The starting design was a helical minibinder of 72 residues, modelled against a helix-turn-helix transcriptional regulator from Corynebacterium.

Target sequence: MSTAPRKAPDKVTIEIASLLREHAARRQMTQRHIAAYTDLSTSQTSRYLRGESSPNIHEYVTLCEAVGAHPDTLLAQALHNIRWREQYADGDEHAVPIEGQIRYNLDPRNFPPSGPST

Starting design: SARERYARLSPRDKRVFDRIAERTKDFFEGIADKLEEETAGAGEEERRRRFEEFADVVFDFLANMMRRELAQ

Co-folded model of the target and the binder:
């Protein structure tokens, strides 16, 4: 069983990073400008913009603000882009989104946990 | 609260909400892991408060995206 850090990027995090870079490019912003706005180090900013790690929620919101994007809209666009690509890759097959409950901390019926022991 | 708001969703809205939640789970789980680390030294009540706030934020994101899909 793997004990390695679970920081491998997911496809949504990667797509969000791509969208953040696109918005930054439209505004002609450099990584230094984004880092200064968000009060993040240059290396942290670079990792987030490459989709190599997950920000905390405050950092995500602030990154979006820095590049002039709304956090909920950017996330929705990321999901749309991913779905569109998967739709083309699958053609007309019965590509079924995984329905069901979020098994980790995000299931509203179990969410949030009352603490680590629950 | 996020639990109460979820419970009030219609069955149709729940299906859309749950689909969006599934597609975003890894994203929010990564963020939740960061919150776990940030609160490791906090008292039980502070941790509960922080996670309830996080749950409300996540619900708002999912609900907004759900409404966007339903408006199509």
């Amino acid at each position: 069983m793997s004990t390695a850090p679970r920081k491998a990027p997911d496809k949504v995090t990667i797509e969000i990073a791509s969208l953040l870079r696109e918005h930054a490019a439209r505004r002609q912003m450099t990584q230094r400008h984004i880092a200064a706005y968000t009060d993040l180090s240059t290396s942290q900013t670079s990792r987030y913009l490459r989709g190599e790690s997950s920000p905390n929620i405050h950092e995500y919101v602030t990154l979006c603000e820095a590049v002039g994007a709304h956090p909920d809209t950017l996330l929705a666009q990321a999901l749309h882009n991913i779905r569109w690509r998967e739709q083309y890759a699958d053609g007309d097959e019965h590509a079924v989104p995984i329905e069901g409950q979020i098994r980790y901390n995000l299931d509203p019926r179990n969410f949030p946990p009352s603490g680590p022991s629950t | 609260s996020a639990r109460e708001r979820y419970a009030r969703l219609s069955p149709r809205d729940k299906r859309v909400f749950d689909r969006i939640a599934e597609r975003t789970k890894d994203f929010f789980e990564g963020i939740a892991d960061k919150l776990e680390e940030e609160t490791a030294g906090a008292g039980e009540e502070e941790r509960r408060r922080r996670f309830e706030e996080f749950a409300d934020v996540v619900f708002d994101f999912l609900a907004n995206m759900m409404r966007r899909e339903l408006a199509q």

All structures and outcomes described here were computed, and none was measured experimentally.

The binder lay against the target with its second and third helices. Its Thr24, Phe27, Phe28, Phe61 and Met65 covered a largely hydrophobic surface around target Tyr60 and Leu75, while its Ile31 and Val57 met target Ile57. Hydrogen bonds joined binder Lys34 and Glu38 to the region of target Tyr48 and Asn56, and binder Asn64 and Arg68 to target Asp72 and Thr73. Binder Arg19 and Arg23 lay near target Arg83.

Each step was compared with the parent sequence, meaning the best design up to that point. Below, residues belong to the binder unless assigned to the target.

## Step 1: p.Thr24Ser

The predicted effect of p.Thr24Ser, in helix 2, was negative. Threonine had rested against target Leu75 and Leu79, whereas the serine variant could not be placed reliably. Serine keeps the hydroxyl but lacks the methyl group, which probably helped to cover the two leucines. Thr24 was retained.

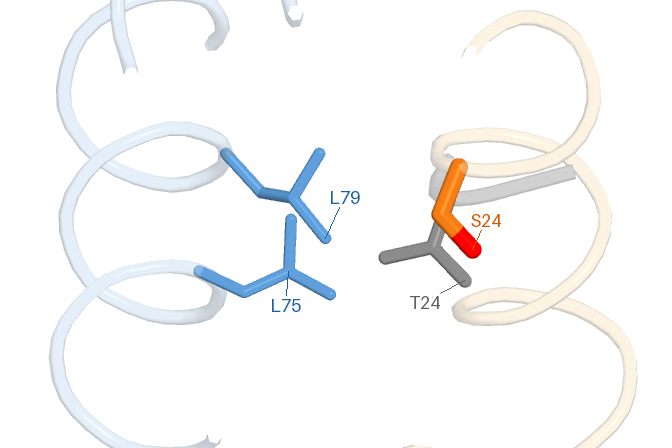
The p.Thr24Ser site, with the old side chain in gray, the new one in orange, and target Leu75 and Leu79 in blue. In every panel, a dashed line is a polar contact in that particular model; the discussion ignores those that don't recur across predictions.

## Step 2: p.Val57Met

In helix 3, p.Val57Met gave a predicted loss. Valine had packed against target Ile57, and no dependable binding arrangement emerged with methionine. The longer, more flexible chain may have fitted poorly where a compact one sufficed, and the substitution was dropped.

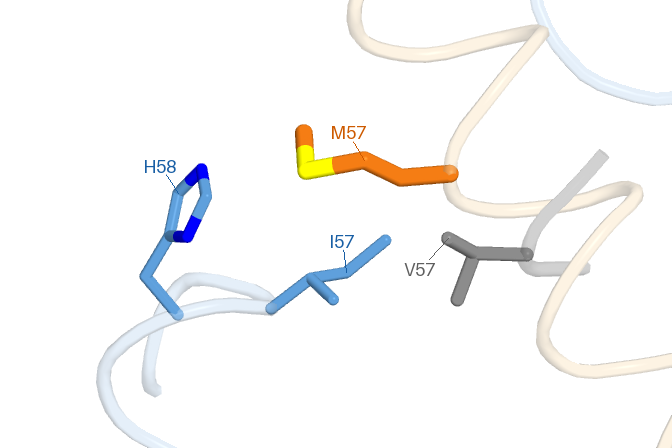
The p.Val57Met site beside target Ile57 and His58.

## Step 3: p.Arg3Trp

The helix 1 substitution p.Arg3Trp was about neutral by the score. Arginine had made no persistent contact, while tryptophan lay against target Asp107 and Pro108 in a shifted pose. The added loop contact brought no evident net benefit, so the parent sequence stood.

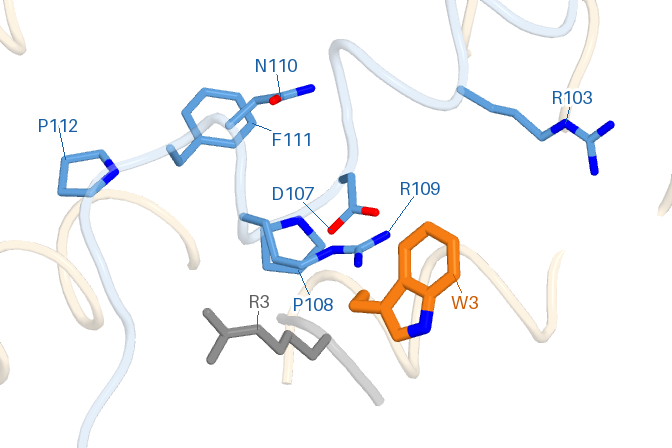
The p.Arg3Trp site with target Arg103 and the stretch from Asp107 to Pro112.

## Step 4: p.Ile31Leu

With p.Ile31Leu in helix 2, the design was superior by the score. Isoleucine had touched target Asn56 and Ile57; leucine kept both and reached target Pro55 as the binder resettled. The two side chains are isomers, so moving the branch farther from the backbone plausibly improved the fit, although leucine's greater preference for helices may also have helped. Leu31 was carried forward.

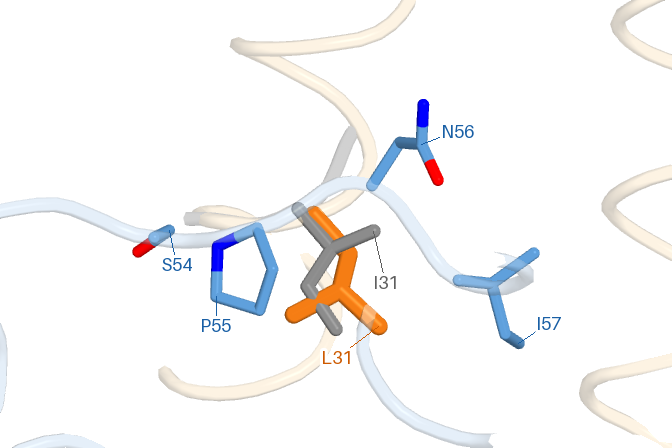
The p.Ile31Leu site near target Pro55, Asn56 and Ile57, with the old binder superposed on the new pose.

## Step 5: p.Lys34Phe

The substitution p.Lys34Phe, in helix 2, produced a large predicted loss. Lysine had formed a hydrogen bond with target Tyr48 and a salt bridge with target Glu59, while lying along target Pro55 and Asn56. Phenylalanine can supply neither polar interaction, which may explain why the variant had no convincing placement. Lys34 stayed.

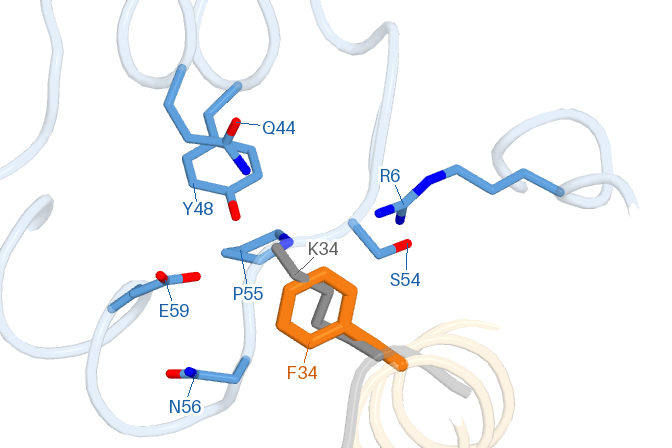
The p.Lys34Phe variant overlaid on the earlier pose, near target Tyr48, Pro55, Asn56 and Glu59.

## Step 6: p.Glu53Lys

The charge reversal p.Glu53Lys, in helix 3, was inferior by the score and was not kept. Neither residue touched the target consistently. As the binder moved, Lys34 gained a hydrogen bond to the backbone of target Ser54 and Leu62 met target Phe111, while Phe27 left target Thr13. These mixed changes did not clearly explain the result.

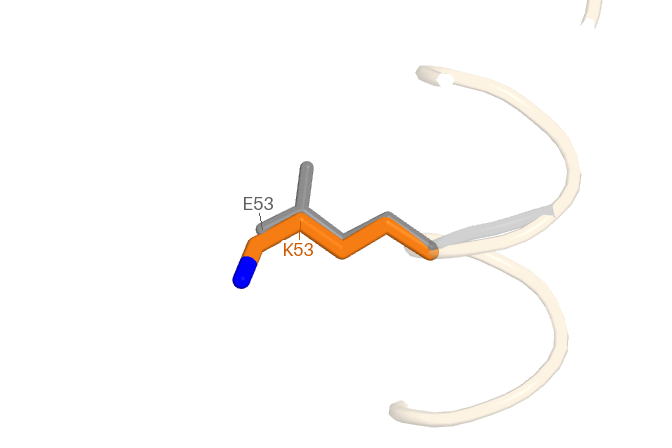
The p.Glu53Lys site, with the old binder superposed on the new pose and no target residue near enough to draw.

## Step 7: p.Phe27Trp

For p.Phe27Trp, in helix 2, the predicted effect was strongly negative. Phenylalanine had nestled among target Val12, Thr13, Tyr60 and Leu75, and with tryptophan the binder's position became uncertain. The larger indole probably exceeded the available room. Phe27 was retained.

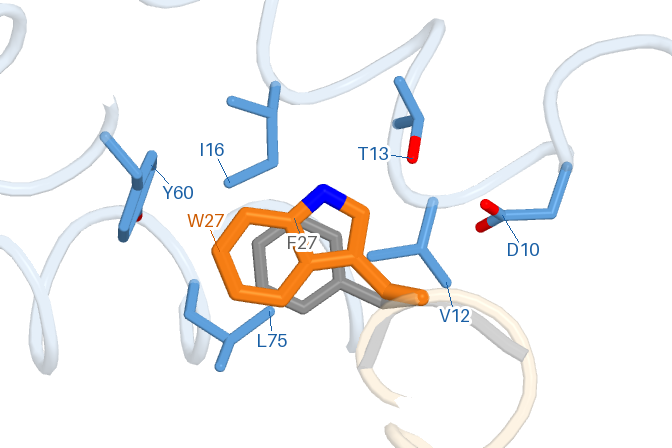
The p.Phe27Trp variant overlaid on the earlier pose, among target Val12, Thr13, Ile16, Tyr60 and Leu75.

## Step 8: p.Gly30Ser

One turn farther along helix 2, p.Gly30Ser was far inferior by the score. Glycine had only grazed target Ser54, and the serine variant yielded no trustworthy complex. So slight a contact left the size of the loss unexplained. The parent sequence was unchanged.

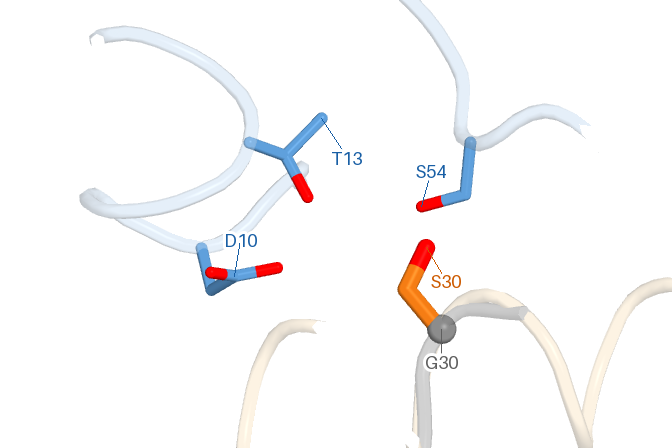
The p.Gly30Ser variant overlaid on the earlier pose, near target Asp10, Thr13 and Ser54.

## Step 9: p.Met65Ile

In helix 3, p.Met65Ile brought a predicted gain. Methionine had contacted target Asp72, Leu75 and Ala76, whereas isoleucine, in an adjusted pose, covered target Leu75, Ala76 and Leu79. This wholly nonpolar set of partners probably suited the branched hydrocarbon. Lys34 also gained a hydrogen bond to the backbone of target Ser54. Ile65 entered the parent sequence.

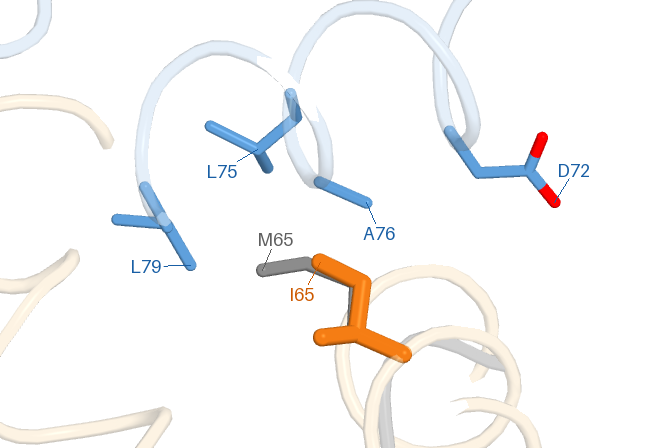
The p.Met65Ile site against target Asp72, Leu75, Ala76 and Leu79, with the old binder superposed on the new pose.

## Step 10: p.Ala55Leu

The helix 3 substitution p.Ala55Leu had a negative predicted effect. Alanine had sat against target Phe111, but leucine merely brushed target Leu106 once the binder shifted. A small side chain may have let this target loop approach more closely. Ala55 was kept.

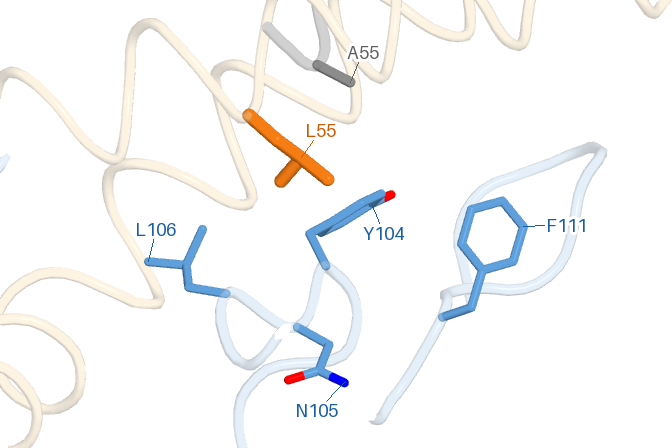
The p.Ala55Leu site with target Tyr104, Asn105, Leu106 and Phe111.

## Step 11: p.Leu31Gln

In helix 2, p.Leu31Gln caused a large predicted loss. Leucine had packed against target Pro55 and Ile57. In an altered pose, glutamine touched target Asn56 and Ile57 and donated a hydrogen bond to the backbone of target Pro55, while Phe27 reached target Ile16. The new bond presumably failed to repay the cost of burying a polar amide where leucine and isoleucine had been accommodated. Leu31 remained.

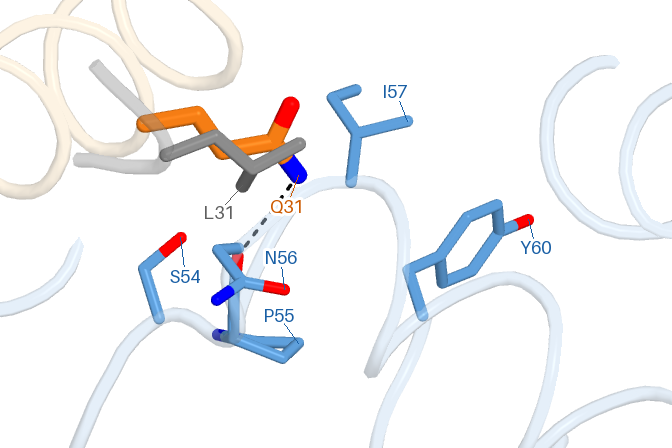
The p.Leu31Gln site with target Pro55, Asn56, Ile57 and Tyr60.

## Step 12: p.Arg23Glu

The predicted effect of p.Arg23Glu, a charge reversal in helix 2, was positive. Arginine had lain against target Arg83, bringing two positive charges together, whereas glutamate formed a salt bridge with it. Exchanging repulsion for attraction was the likely cause, and Glu23 was carried forward.

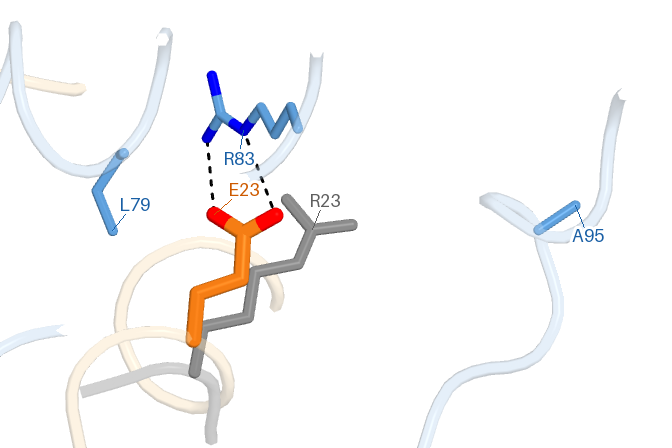
The p.Arg23Glu site with target Leu79, Arg83 and Ala95.

## Step 13: p.Arg19Trp + p.Lys34Gln

The helix 2 pair p.Arg19Trp + p.Lys34Gln was far inferior by the score and was discarded. Trp19 packed against target Arg83, removing a like-charge neighbour, but the binder moved and Glu23 lost its salt bridge to that residue. Gln34 kept only the contact with target Asn56, giving up lysine's other packing and its hydrogen bonds to target Tyr48 and the backbone of target Ser54. Either loss could have mattered, and the effects of the two substitutions could not be separated.

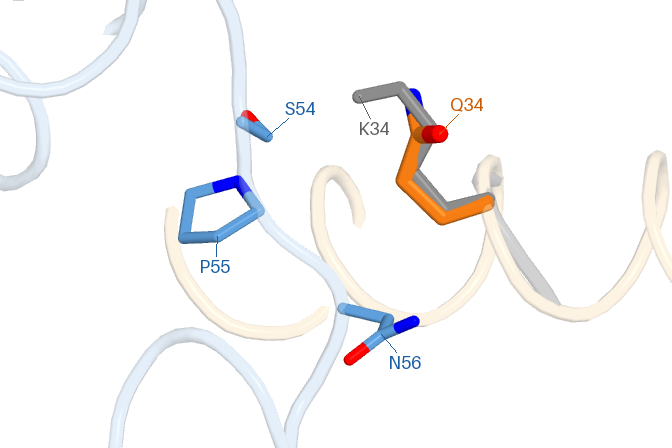
The p.Lys34Gln site near target Ser54, Pro55 and Asn56, with the old binder superposed on the new pose.

## Step 14: p.Ile20Leu

With p.Ile20Leu in helix 2, the prediction was essentially unchanged. Both isomers only skimmed target Leu79 and Arg83, which suggested that branching mattered little at this peripheral site. The pose moved and Ile65 lost contact with target Leu79. Ile20 was retained.

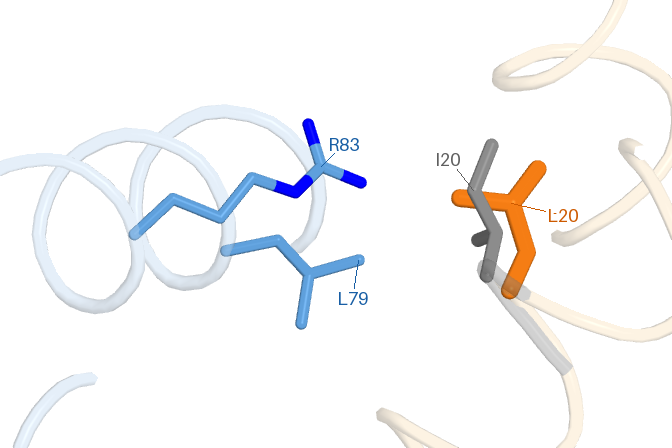
The p.Ile20Leu site beside target Leu79 and Arg83.

## Step 15: p.Gly30Asn

The substitution p.Gly30Asn, in helix 2, had a roughly neutral predicted effect and was not adopted. Glycine had lightly touched target Ser54 and Pro55, whereas asparagine formed a hydrogen bond with target Asp10. In the shifted pose, Tyr6, Phe27 and Leu31 gained contacts with target Pro108, Ile16 and Asn56, respectively. Tolerance of asparagine argued against bulk alone as the reason for serine's loss, although the parent sequences differed.

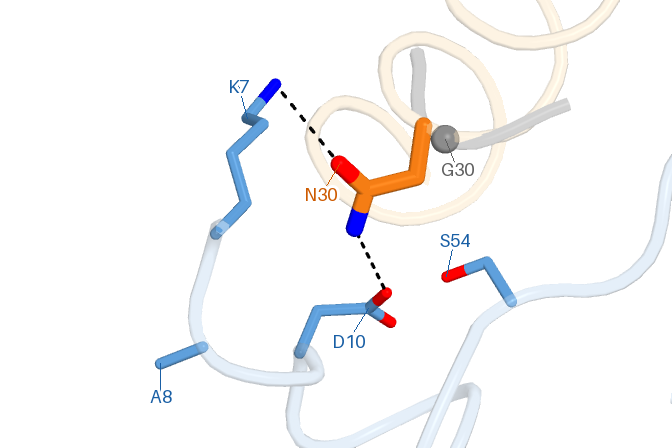
The p.Gly30Asn site with target Lys7, Ala8, Asp10 and Ser54.

## Step 16: p.Glu29Gly + p.Phe61Ile

Together, p.Glu29Gly + p.Phe61Ile, in helices 2 and 3, gave a predicted gain, and both were carried forward. Glu29 had formed a salt bridge with target Arg109, while glycine made no lasting contact. Phe61 had touched target Tyr60, Pro71, Asp72 and Leu75, of which isoleucine kept only Asp72.

As the binder repositioned, Phe27 reached target Ile16, Leu31 met target Asn56, and Lys34 formed a salt bridge with target Glu59. Lys34 released the backbone of target Ser54, and Ile65 left target Leu79. The smaller residues may have allowed better seating elsewhere, but neither substitution could be credited alone.

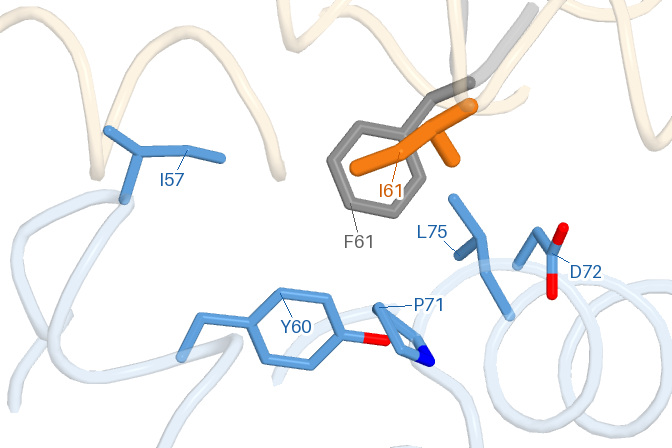
The p.Phe61Ile site with target Ile57, Tyr60, Pro71, Asp72 and Leu75.

## Step 17: p.Ile65Arg

In helix 3, p.Ile65Arg was inferior by the score. Isoleucine had contacted target Asp72, Leu75 and Ala76, of which arginine kept only Ala76. In the changed pose, Phe28, Ile61 and Arg68 gained contacts with target Ile57, Pro71 and Asp72, respectively, while Asp26, Phe27 and Leu31 lost theirs with target Asp10, Thr13 and Pro55. A long, charged side chain probably suited this mostly nonpolar patch poorly. Ile65 stayed.

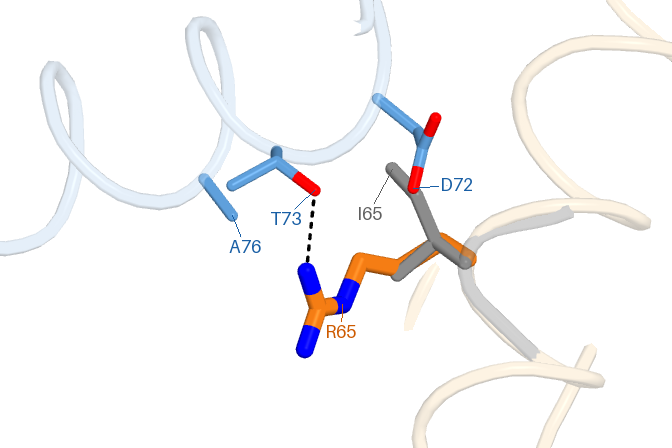
The p.Ile65Arg site near target Asp72, Thr73 and Ala76, with the old binder superposed on the new pose.

## The resulting design and the target's preferences

The best design in the series came from step 16 and was far superior to the start by the score. It carried p.Arg23Glu + p.Glu29Gly + p.Ile31Leu + p.Phe61Ile + p.Met65Ile, and its interface was predicted with confidence.

Final design: SARERYARLSPRDKRVFDRIAEETKDFFGGLADKLEEETAGAGEEERRRRFEEFADVVFDILANIMRRELAQ

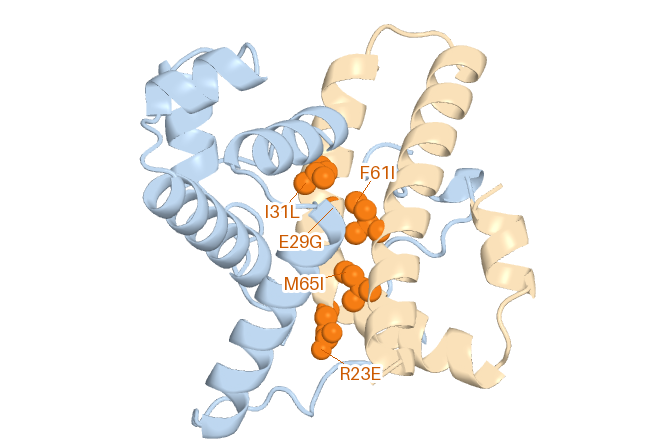
The whole final complex, with the target in pale blue, the binder in pale orange, and side chains that differ from the start as orange spheres.

The predictions favored a closely fitted hydrophobic centre: Thr24, Phe27 and Ile65 around target Leu75, Leu31 and Val57 against target Ile57, and a small Ala55 beside target Phe111. Around it they favored complementary charges, with Glu23 facing target Arg83 and Lys34 reaching target Tyr48 and Glu59. Glu38, Asn64 and Arg68 supplied further hydrogen bonds but were never varied, and Gly29 and Ile61 were supported only as a pair.

The predictions disfavored the larger side chains tried at positions 27, 55 and 57, glutamine at 31, arginine at 65, serine at 24 or 30, lysine at 53, and phenylalanine in place of Lys34. An added contact or hydrogen bond was not enough in itself, and the modelled target generally preferred side chains that matched the local shape and polarity.